# Mutating a nanobody against a helix-turn-helix protein

The target is a helix-turn-helix type 11 domain-containing protein from Bacillota.

Target sequence: MQKELLAKHLRRYHHGAENAVISRELEHTFRVSGKELRDQVNALRRAGVPIASDQNGYFYAKTEAEVRLTIQHMRNRISGISAAITGLRHSLAAFDNTQIRLPLEGGDDS

Starting nanobody (the binder), numbered sequentially along its chain: QVQLVESGGGLVQAGGSLRLSCVVSGSDLNAFFYGWYRQAPGKQRELVAAIIGVDSIDYVDSVKGRFTISKDNAKKTVYLQMNSLKPEDTADYFCNLEFATPEPEEVWGQGTQVTVSS

Predicted starting complex, target first:
Amino acid sequence: MQKELLAKHLRRYHHGAENAVISRELEHTFRVSGKELRDQVNALRRAGVPIASDQNGYFYAKTEAEVRLTIQHMRNRISGISAAITGLRHSLAAFDNTQIRLPLEGGDDS
Amino acid sequence: QVQLVESGGGLVQAGGSLRLSCVVSGSDLNAFFYGWYRQAPGKQRELVAAIIGVDSIDYVDSVKGRFTISKDNAKKTVYLQMNSLKPEDTADYFCNLEFATPEPEEVWGQGTQVTVSS
Repeated sequence: MQKELLAKHLRRYHHGAENAVISRELEHTFRVSGKELRDQVNALRRAGVPIASDQNGYFYAKTEAEVRLTIQHMRNRISGISAAITGLRHSLAAFDNTQIRLPLEGGDDS
Repeated sequence: QVQLVESGGGLVQAGGSLRLSCVVSGSDLNAFFYGWYRQAPGKQRELVAAIIGVDSIDYVDSVKGRFTISKDNAKKTVYLQMNSLKPEDTADYFCNLEFATPEPEEVWGQGTQVTVSS
């Protein structure tokens, strides 16, 4: 039931981007860790509750635009993670330099 | 004007069942939150069951497996099926809806009393 109370709190006291609240204040109010708070926000978003966020913290969205901006920020984070994964895949080449070569196979052509 | 009317409370023996109804007038069932709260004498009002967002359902641990929240959009009614009732379930039960639009405040009913005797 805690995530439902979080949603009602955000709608009542933190409605719209101008009323965003930082994570630490919510952690204190609800006596939860930052991880627990993020898990509850994720669960609310998966349920279709319009919990938005920006650099000023969390809020209950007033407008479609606020939701779309939150979606875009989340997509940008996904793109950043994807780029990092691609970079890590390229780094695997550094571990292939130990390939075994068969001795004397074609070695007199050089 | 949106109004909520709870019914279905009463006196029941431990182990029994009751079905609470919350009839909504003045609006369709298009809220983002549908909840059942209870308040025992001298206690704070406690959220016991909720439908939130797109059909996400949750219960307080003390009623999991015994209570079932549901809604019927055609009848504009929110239900709480209460099975295996215990004396500690004795309380006034209230339904509560919050609509997606920012203008309406939280809407509450008058409540229905449930008394579970041992």

All structures and effects on binding are computed, and none has been tested experimentally.

## Glu98Asp

Glu98, in the binder's CDR3, forms salt bridges with the target's helical Lys8 and Arg12. With Glu98Asp in place, the binder is predicted to fall far below the baseline, the best design so far. No reliable binding mode emerges. Aspartate keeps the charge but may lack the reach in this setting.

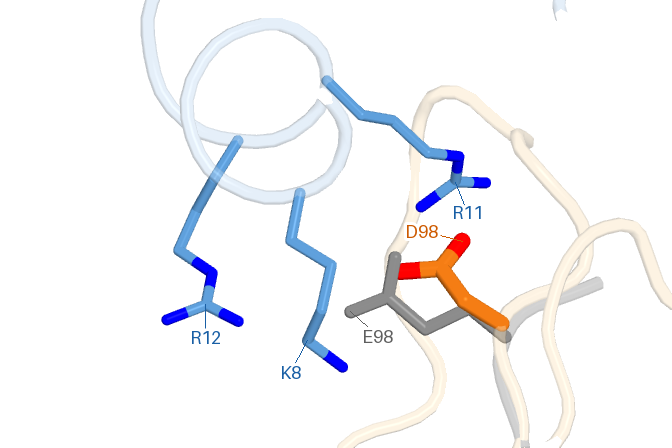
Glu98Asp overlaid on the baseline pose near Lys8, Arg11 and Arg12, with the old side chain gray, the new one orange and target residues blue. In every panel, a dashed line is a polar contact in that particular model; a bond that most other predictions lack is treated as absent in the text.

## Glu106Asp

Glu106, also in CDR3, pairs with the same target residues. The Glu106Asp variant is predicted to be affinity-neutral, and the baseline stays. Aspartate keeps both salt bridges and rests against Arg12, suggesting that either acid can reach from here.

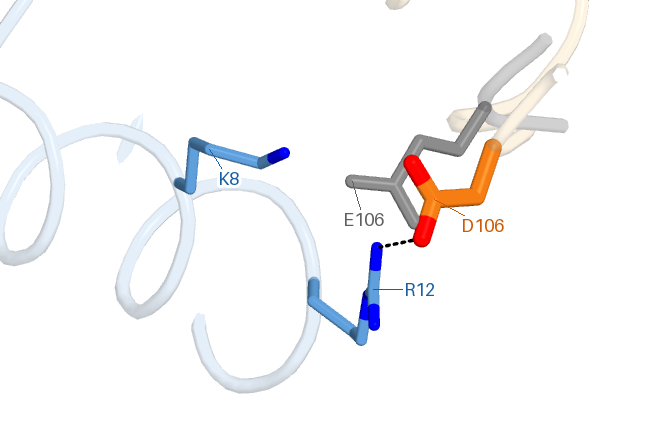
Glu106Asp with the target's Lys8 and Arg12.

## Asp58Glu

Asp58 in CDR2 hydrogen-bonds to the target's Met1 backbone and pairs with Lys3, but also lies against the like-charged Glu4. Relative to the baseline, Asp58Glu makes the predicted interaction much weaker. The complex cannot be modeled with confidence; a longer acid may fit poorly while still repelling Glu4.

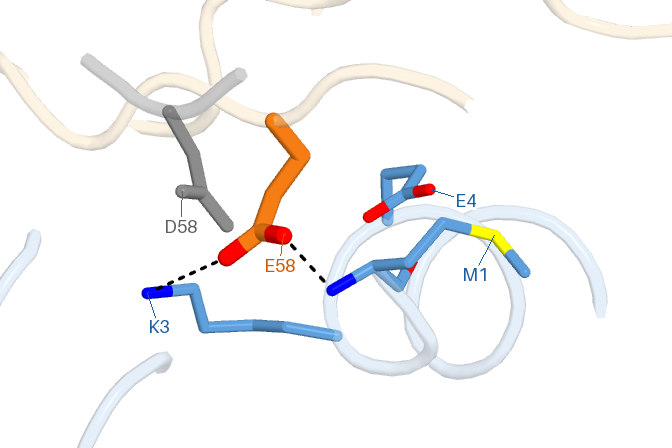
Asp58Glu with the target's Met1, Lys3 and Glu4.

## Asp58Asn and Glu98Asp

This candidate removes the binder's charge beside the target's Glu4 and shortens the acid facing Lys8 and Arg12. With both mutations, the binder is predicted to outperform the baseline, and both are carried forward.

Asn58 gives up the Lys3 salt bridge and Met1 hydrogen bond, but still touches Met1 and now hydrogen-bonds to Glu4. Asp98 pairs with Lys8 and Arg11. Elsewhere, the binder's Pro104 meets the target's His15, and its Tyr37 loses a hydrogen bond to Lys8. Since Glu98Asp alone fares badly, Asn58 makes the difference in this background, probably by replacing repulsion with a hydrogen bond.

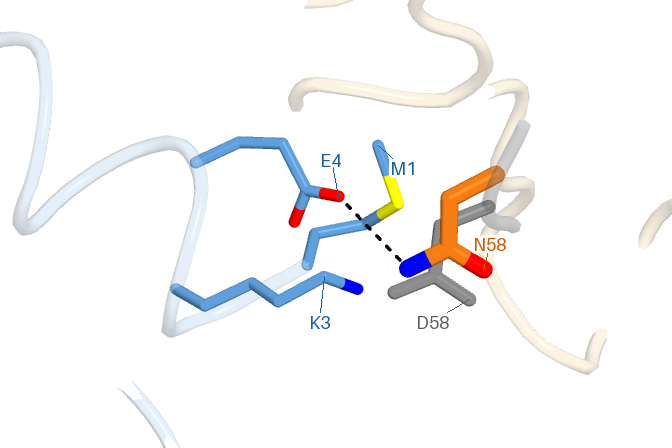
Asp58Asn with the target's Met1, Lys3 and Glu4.

## Asp98Tyr

The binder's Asp98 now bridges the target's Lys8 and Arg11. Asp98Tyr makes the predicted interaction much weaker than the baseline's, leaving no dependable pose. A bulky, neutral ring cannot form salt bridges, which probably matters on this basic patch.

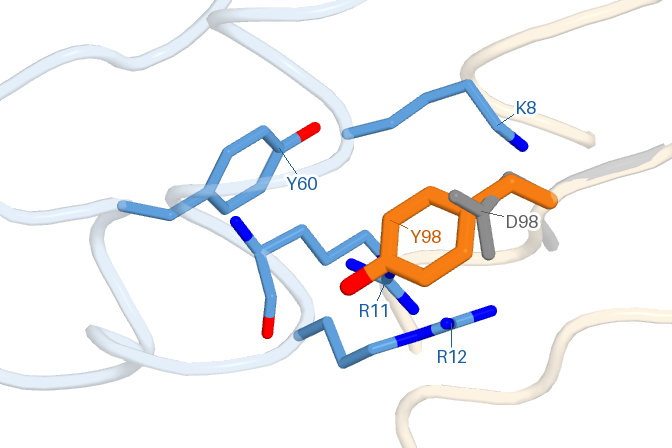
Asp98Tyr overlaid on the baseline pose near the target's Lys8, Arg11, Arg12 and Tyr60.

## Phe33Leu and Asn96Thr

Phe33 in CDR1 lies against the target's Lys8, and Asn96 in CDR3 hydrogen-bonds to it. With Phe33Leu and Asn96Thr, the binder is predicted to underperform the baseline by a wide margin. Its placement becomes uncertain. Both mutations alter partners of Lys8, so this candidate cannot separate their effects.

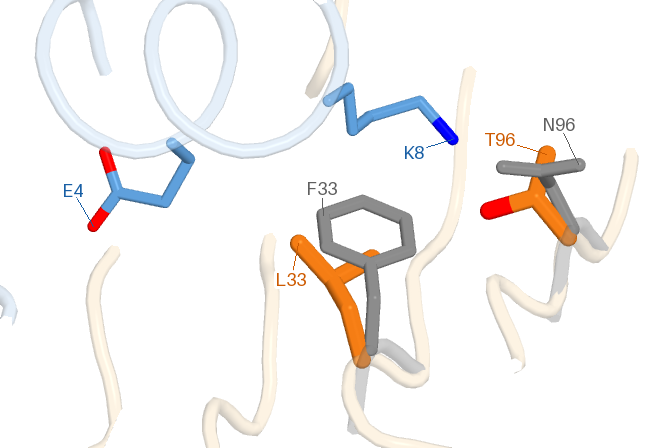
Phe33Leu and Asn96Thr overlaid on the baseline pose near the target's Glu4 and Lys8.

## Phe33Leu

Here only the binder's ring against the target's Lys8 is replaced. Phe33Leu is predicted to reduce affinity sharply, again without a convincing pose. It is therefore enough to account for the preceding result. Leucine is hydrophobic too, but probably cannot replace a flat aromatic face along the lysine side chain.

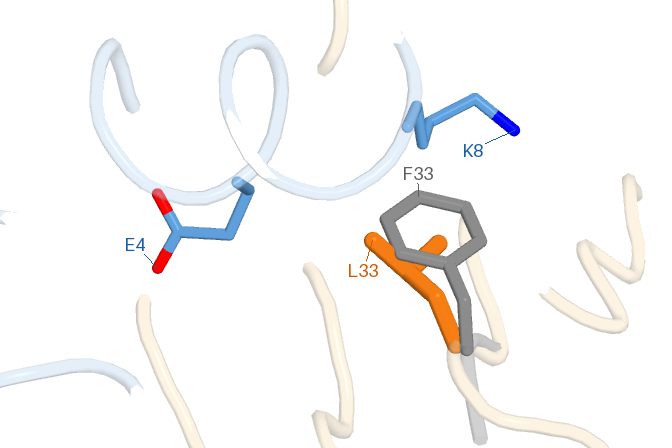
Phe33Leu overlaid on the baseline pose near the target's Glu4 and Lys8.

## Asn96Lys

The binder's Asn96 offers a neutral hydrogen-bond partner to the target's Lys8. Relative to the baseline, Asn96Lys makes the predicted interaction far weaker. No trustworthy complex results, plausibly because the mutation sets one positive charge against another.

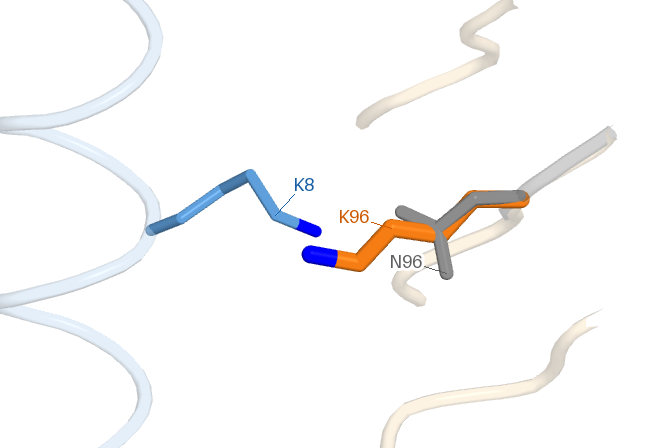
Asn96Lys overlaid on the baseline pose near the target's Lys8.

## Ile52Arg

Ile52 in CDR2 nestles against the target's Glu4 and the loop residue Val49. With Ile52Arg, the binder is predicted to fall well short of the baseline. The model finds no settled arrangement. Arginine could in principle pair with Glu4, but is probably too long and polar for this partly hydrophobic site.

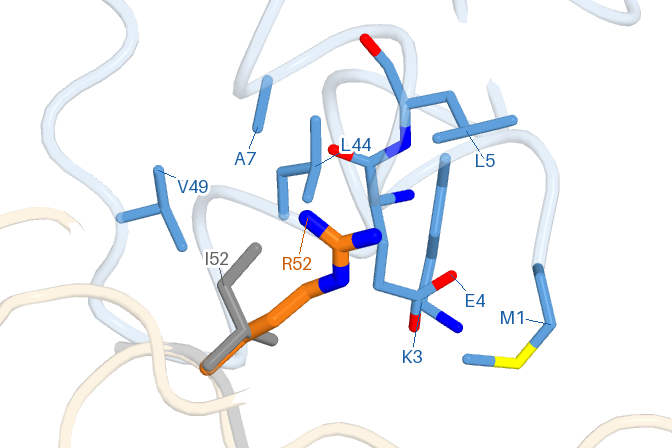
Ile52Arg overlaid on the baseline pose among target residues including Glu4, Ala7, Leu44 and Val49.

## Ile52Leu and Asn96Ser

These mutations reshape the binder's contact with the target's Glu4 and Val49 and shorten its hydrogen-bond partner for Lys8. The variant is predicted to be affinity-reducing.

Leu52 keeps Val49 but trades Glu4 for Ala7, while Ser96 makes no lasting target contact. The binder's Val54 and Ser56 lose the target's Ala47, and Asp98 loses Arg11. New contacts, from Pro104 to the target's Arg12 and Glu106 to Lys8, apparently do not compensate. Either mutation could be responsible.

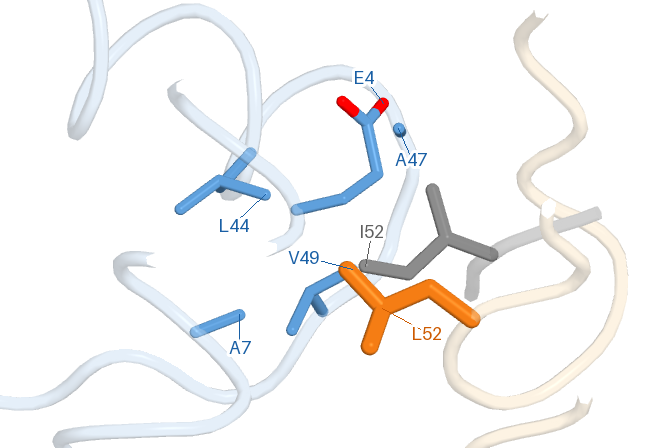
Ile52Leu with the target's Glu4, Ala7, Leu44, Ala47 and Val49.

## Val54Tyr and Asn58Gln

In CDR2, Val54 makes a backbone-to-backbone hydrogen bond with the target's Ala47, and Asn58 engages Met1 and Glu4. Together, Val54Tyr and Asn58Gln make the predicted interaction much weaker.

Tyr54 keeps the backbone bond and leans on Ala47 and Gly48, but Gln58 only grazes the target's Gln2, Lys3 and Glu4. The binder's Phe33 gains Glu4, while Ile52 loses Val49. As with glutamate, extra length at position 58 may be costly, although the tyrosine could share the blame.

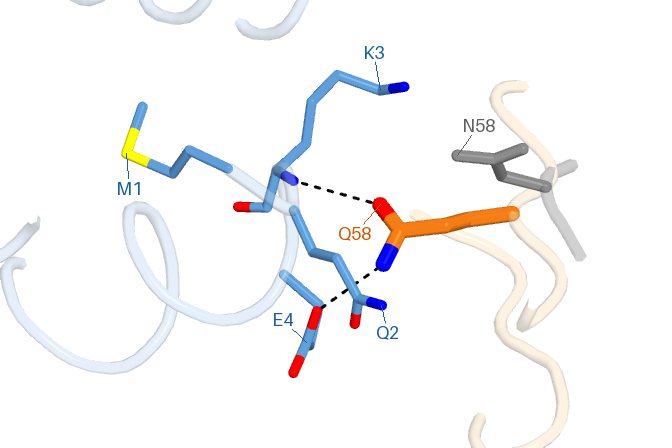
Asn58Gln with the target's Met1, Gln2, Lys3 and Glu4.

## Ile52Val

The binder's Ile52 spans the target's Glu4 and Val49. With Ile52Val, the binder is predicted to underperform the baseline. Valine still touches Glu4 but no longer reaches Val49, suggesting that isoleucine's extra carbon helps fill this site.

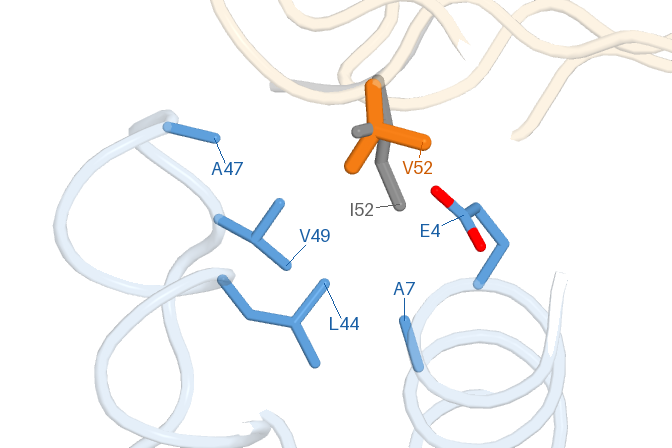
Ile52Val with the target's Glu4, Ala7, Leu44, Ala47 and Val49.

## Glu105Ala

Glu105 in CDR3 only brushes the target's Arg11. Glu105Ala is predicted to enhance affinity and joins the baseline. Ala105 has no persistent target contact, and the binder's Glu106 loses its salt bridge to Arg12, so the contacts do not explain the gain.

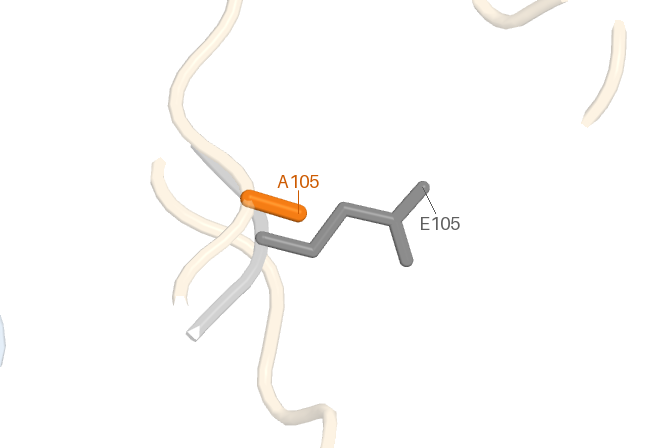
Glu105Ala, with no target residue close enough to be drawn.

## Phe33Asp and Gly53Thr

The binder's Phe33 rests on the target's Lys8, while Gly53 in CDR2 lightly contacts Ala47 and Val49. Relative to the baseline, Phe33Asp with Gly53Thr makes the predicted interaction far weaker, and the pose is unresolved. Losing the ring may suffice, as it does with leucine, but threonine could also crowd the target.

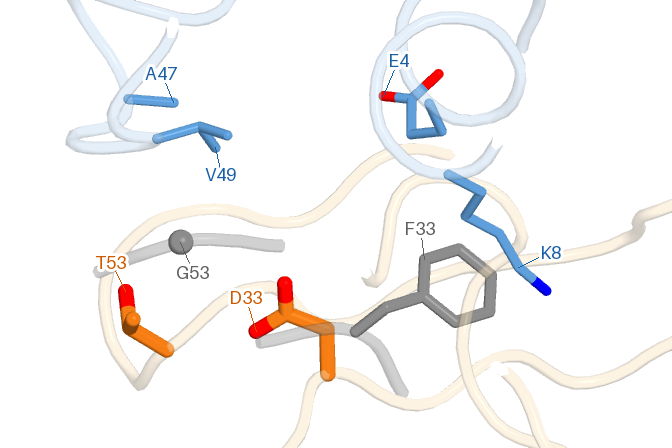
Phe33Asp and Gly53Thr overlaid on the baseline pose near the target's Glu4, Lys8, Ala47 and Val49.

## Gly53Leu and Pro102Ile

The binder's Gly53 skims the target's Ala47 and Val49, and Pro102 in CDR3 skims Arg11 and His15. With Gly53Leu and Pro102Ile, the binder is predicted to trail the baseline badly. No credible pose emerges. Position 53 may have little room for a side chain, though neither substitution there is tested alone.

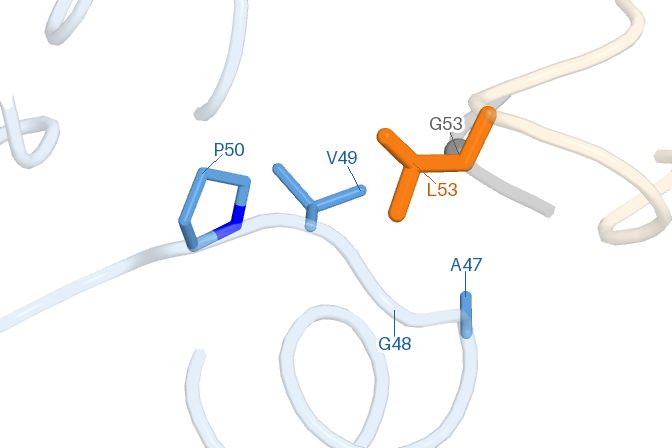
Gly53Leu overlaid on the baseline pose near the target's Ala47, Gly48, Val49 and Pro50.

## Ala100Asp and Pro102Gly

In CDR3, Ala100 makes only marginal contact with the target's Arg11, as does Pro102 with Arg11 and His15. The Ala100Asp and Pro102Gly variant is predicted to enhance affinity, and both mutations are kept.

The backbones of Asp100 and Gly102 now hydrogen-bond to Arg11, and Asp100 also bonds to Tyr60 in a target strand. The binder's Asp98 pairs with Lys8, while Thr101 loses its bond to Arg11 and Ser56 leaves Ala47. Glycine may let the loop settle around the arginine while aspartate adds a polar anchor, but their contributions cannot be separated.

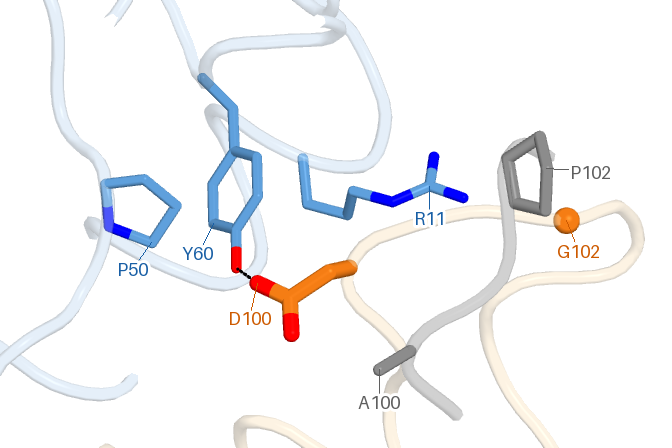
Ala100Asp and Pro102Gly with the target's Arg11, Pro50 and Tyr60.

## The resulting design

The best design carries Asp58Asn, Glu98Asp, Ala100Asp, Pro102Gly and Glu105Ala. It is predicted to bind far better than the starting nanobody, with a confidently modeled interface.

Final sequence: QVQLVESGGGLVQAGGSLRLSCVVSGSDLNAFFYGWYRQAPGKQRELVAAIIGVDSINYVDSVKGRFTISKDNAKKTVYLQMNSLKPEDTADYFCNLDFDTGEPAEVWGQGTQVTVSS

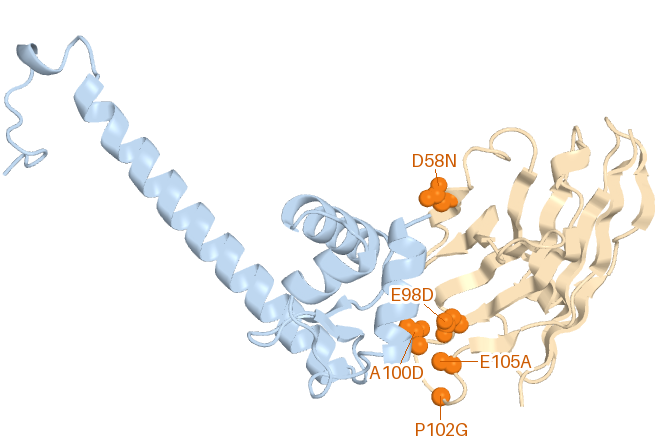
The final complex, with the target pale blue, the binder pale orange and side chains that differ from the start as orange spheres.

## What the target wants from a binder

The predictions favor a binder built around the target's basic helix. Lys8 is met by an aromatic ring at binder position 33, a neutral amide at 96 and acids at 98 and 106, with Glu106 also pairing with Arg12 in the final model. The preferred length at 98 depends on context: aspartate is favorable only in designs that also carry Asn58. The target's Arg11 bonds to the CDR3 backbone at 99, 100 and 102, where Asp100 and Gly102 are favored as a pair, and lies against the binder's Phe32.

In CDR2, the predictions favor isoleucine at 52 against the target's Val49, a backbone bond from 54 to Ala47, and a short, neutral amide at 58 beside Glu4. They disfavor losing the ring at 33, positive charge at 52 or 96, tyrosine at 98, a smaller residue at 52 and, less certainly, longer side chains at 58 or added bulk at 53.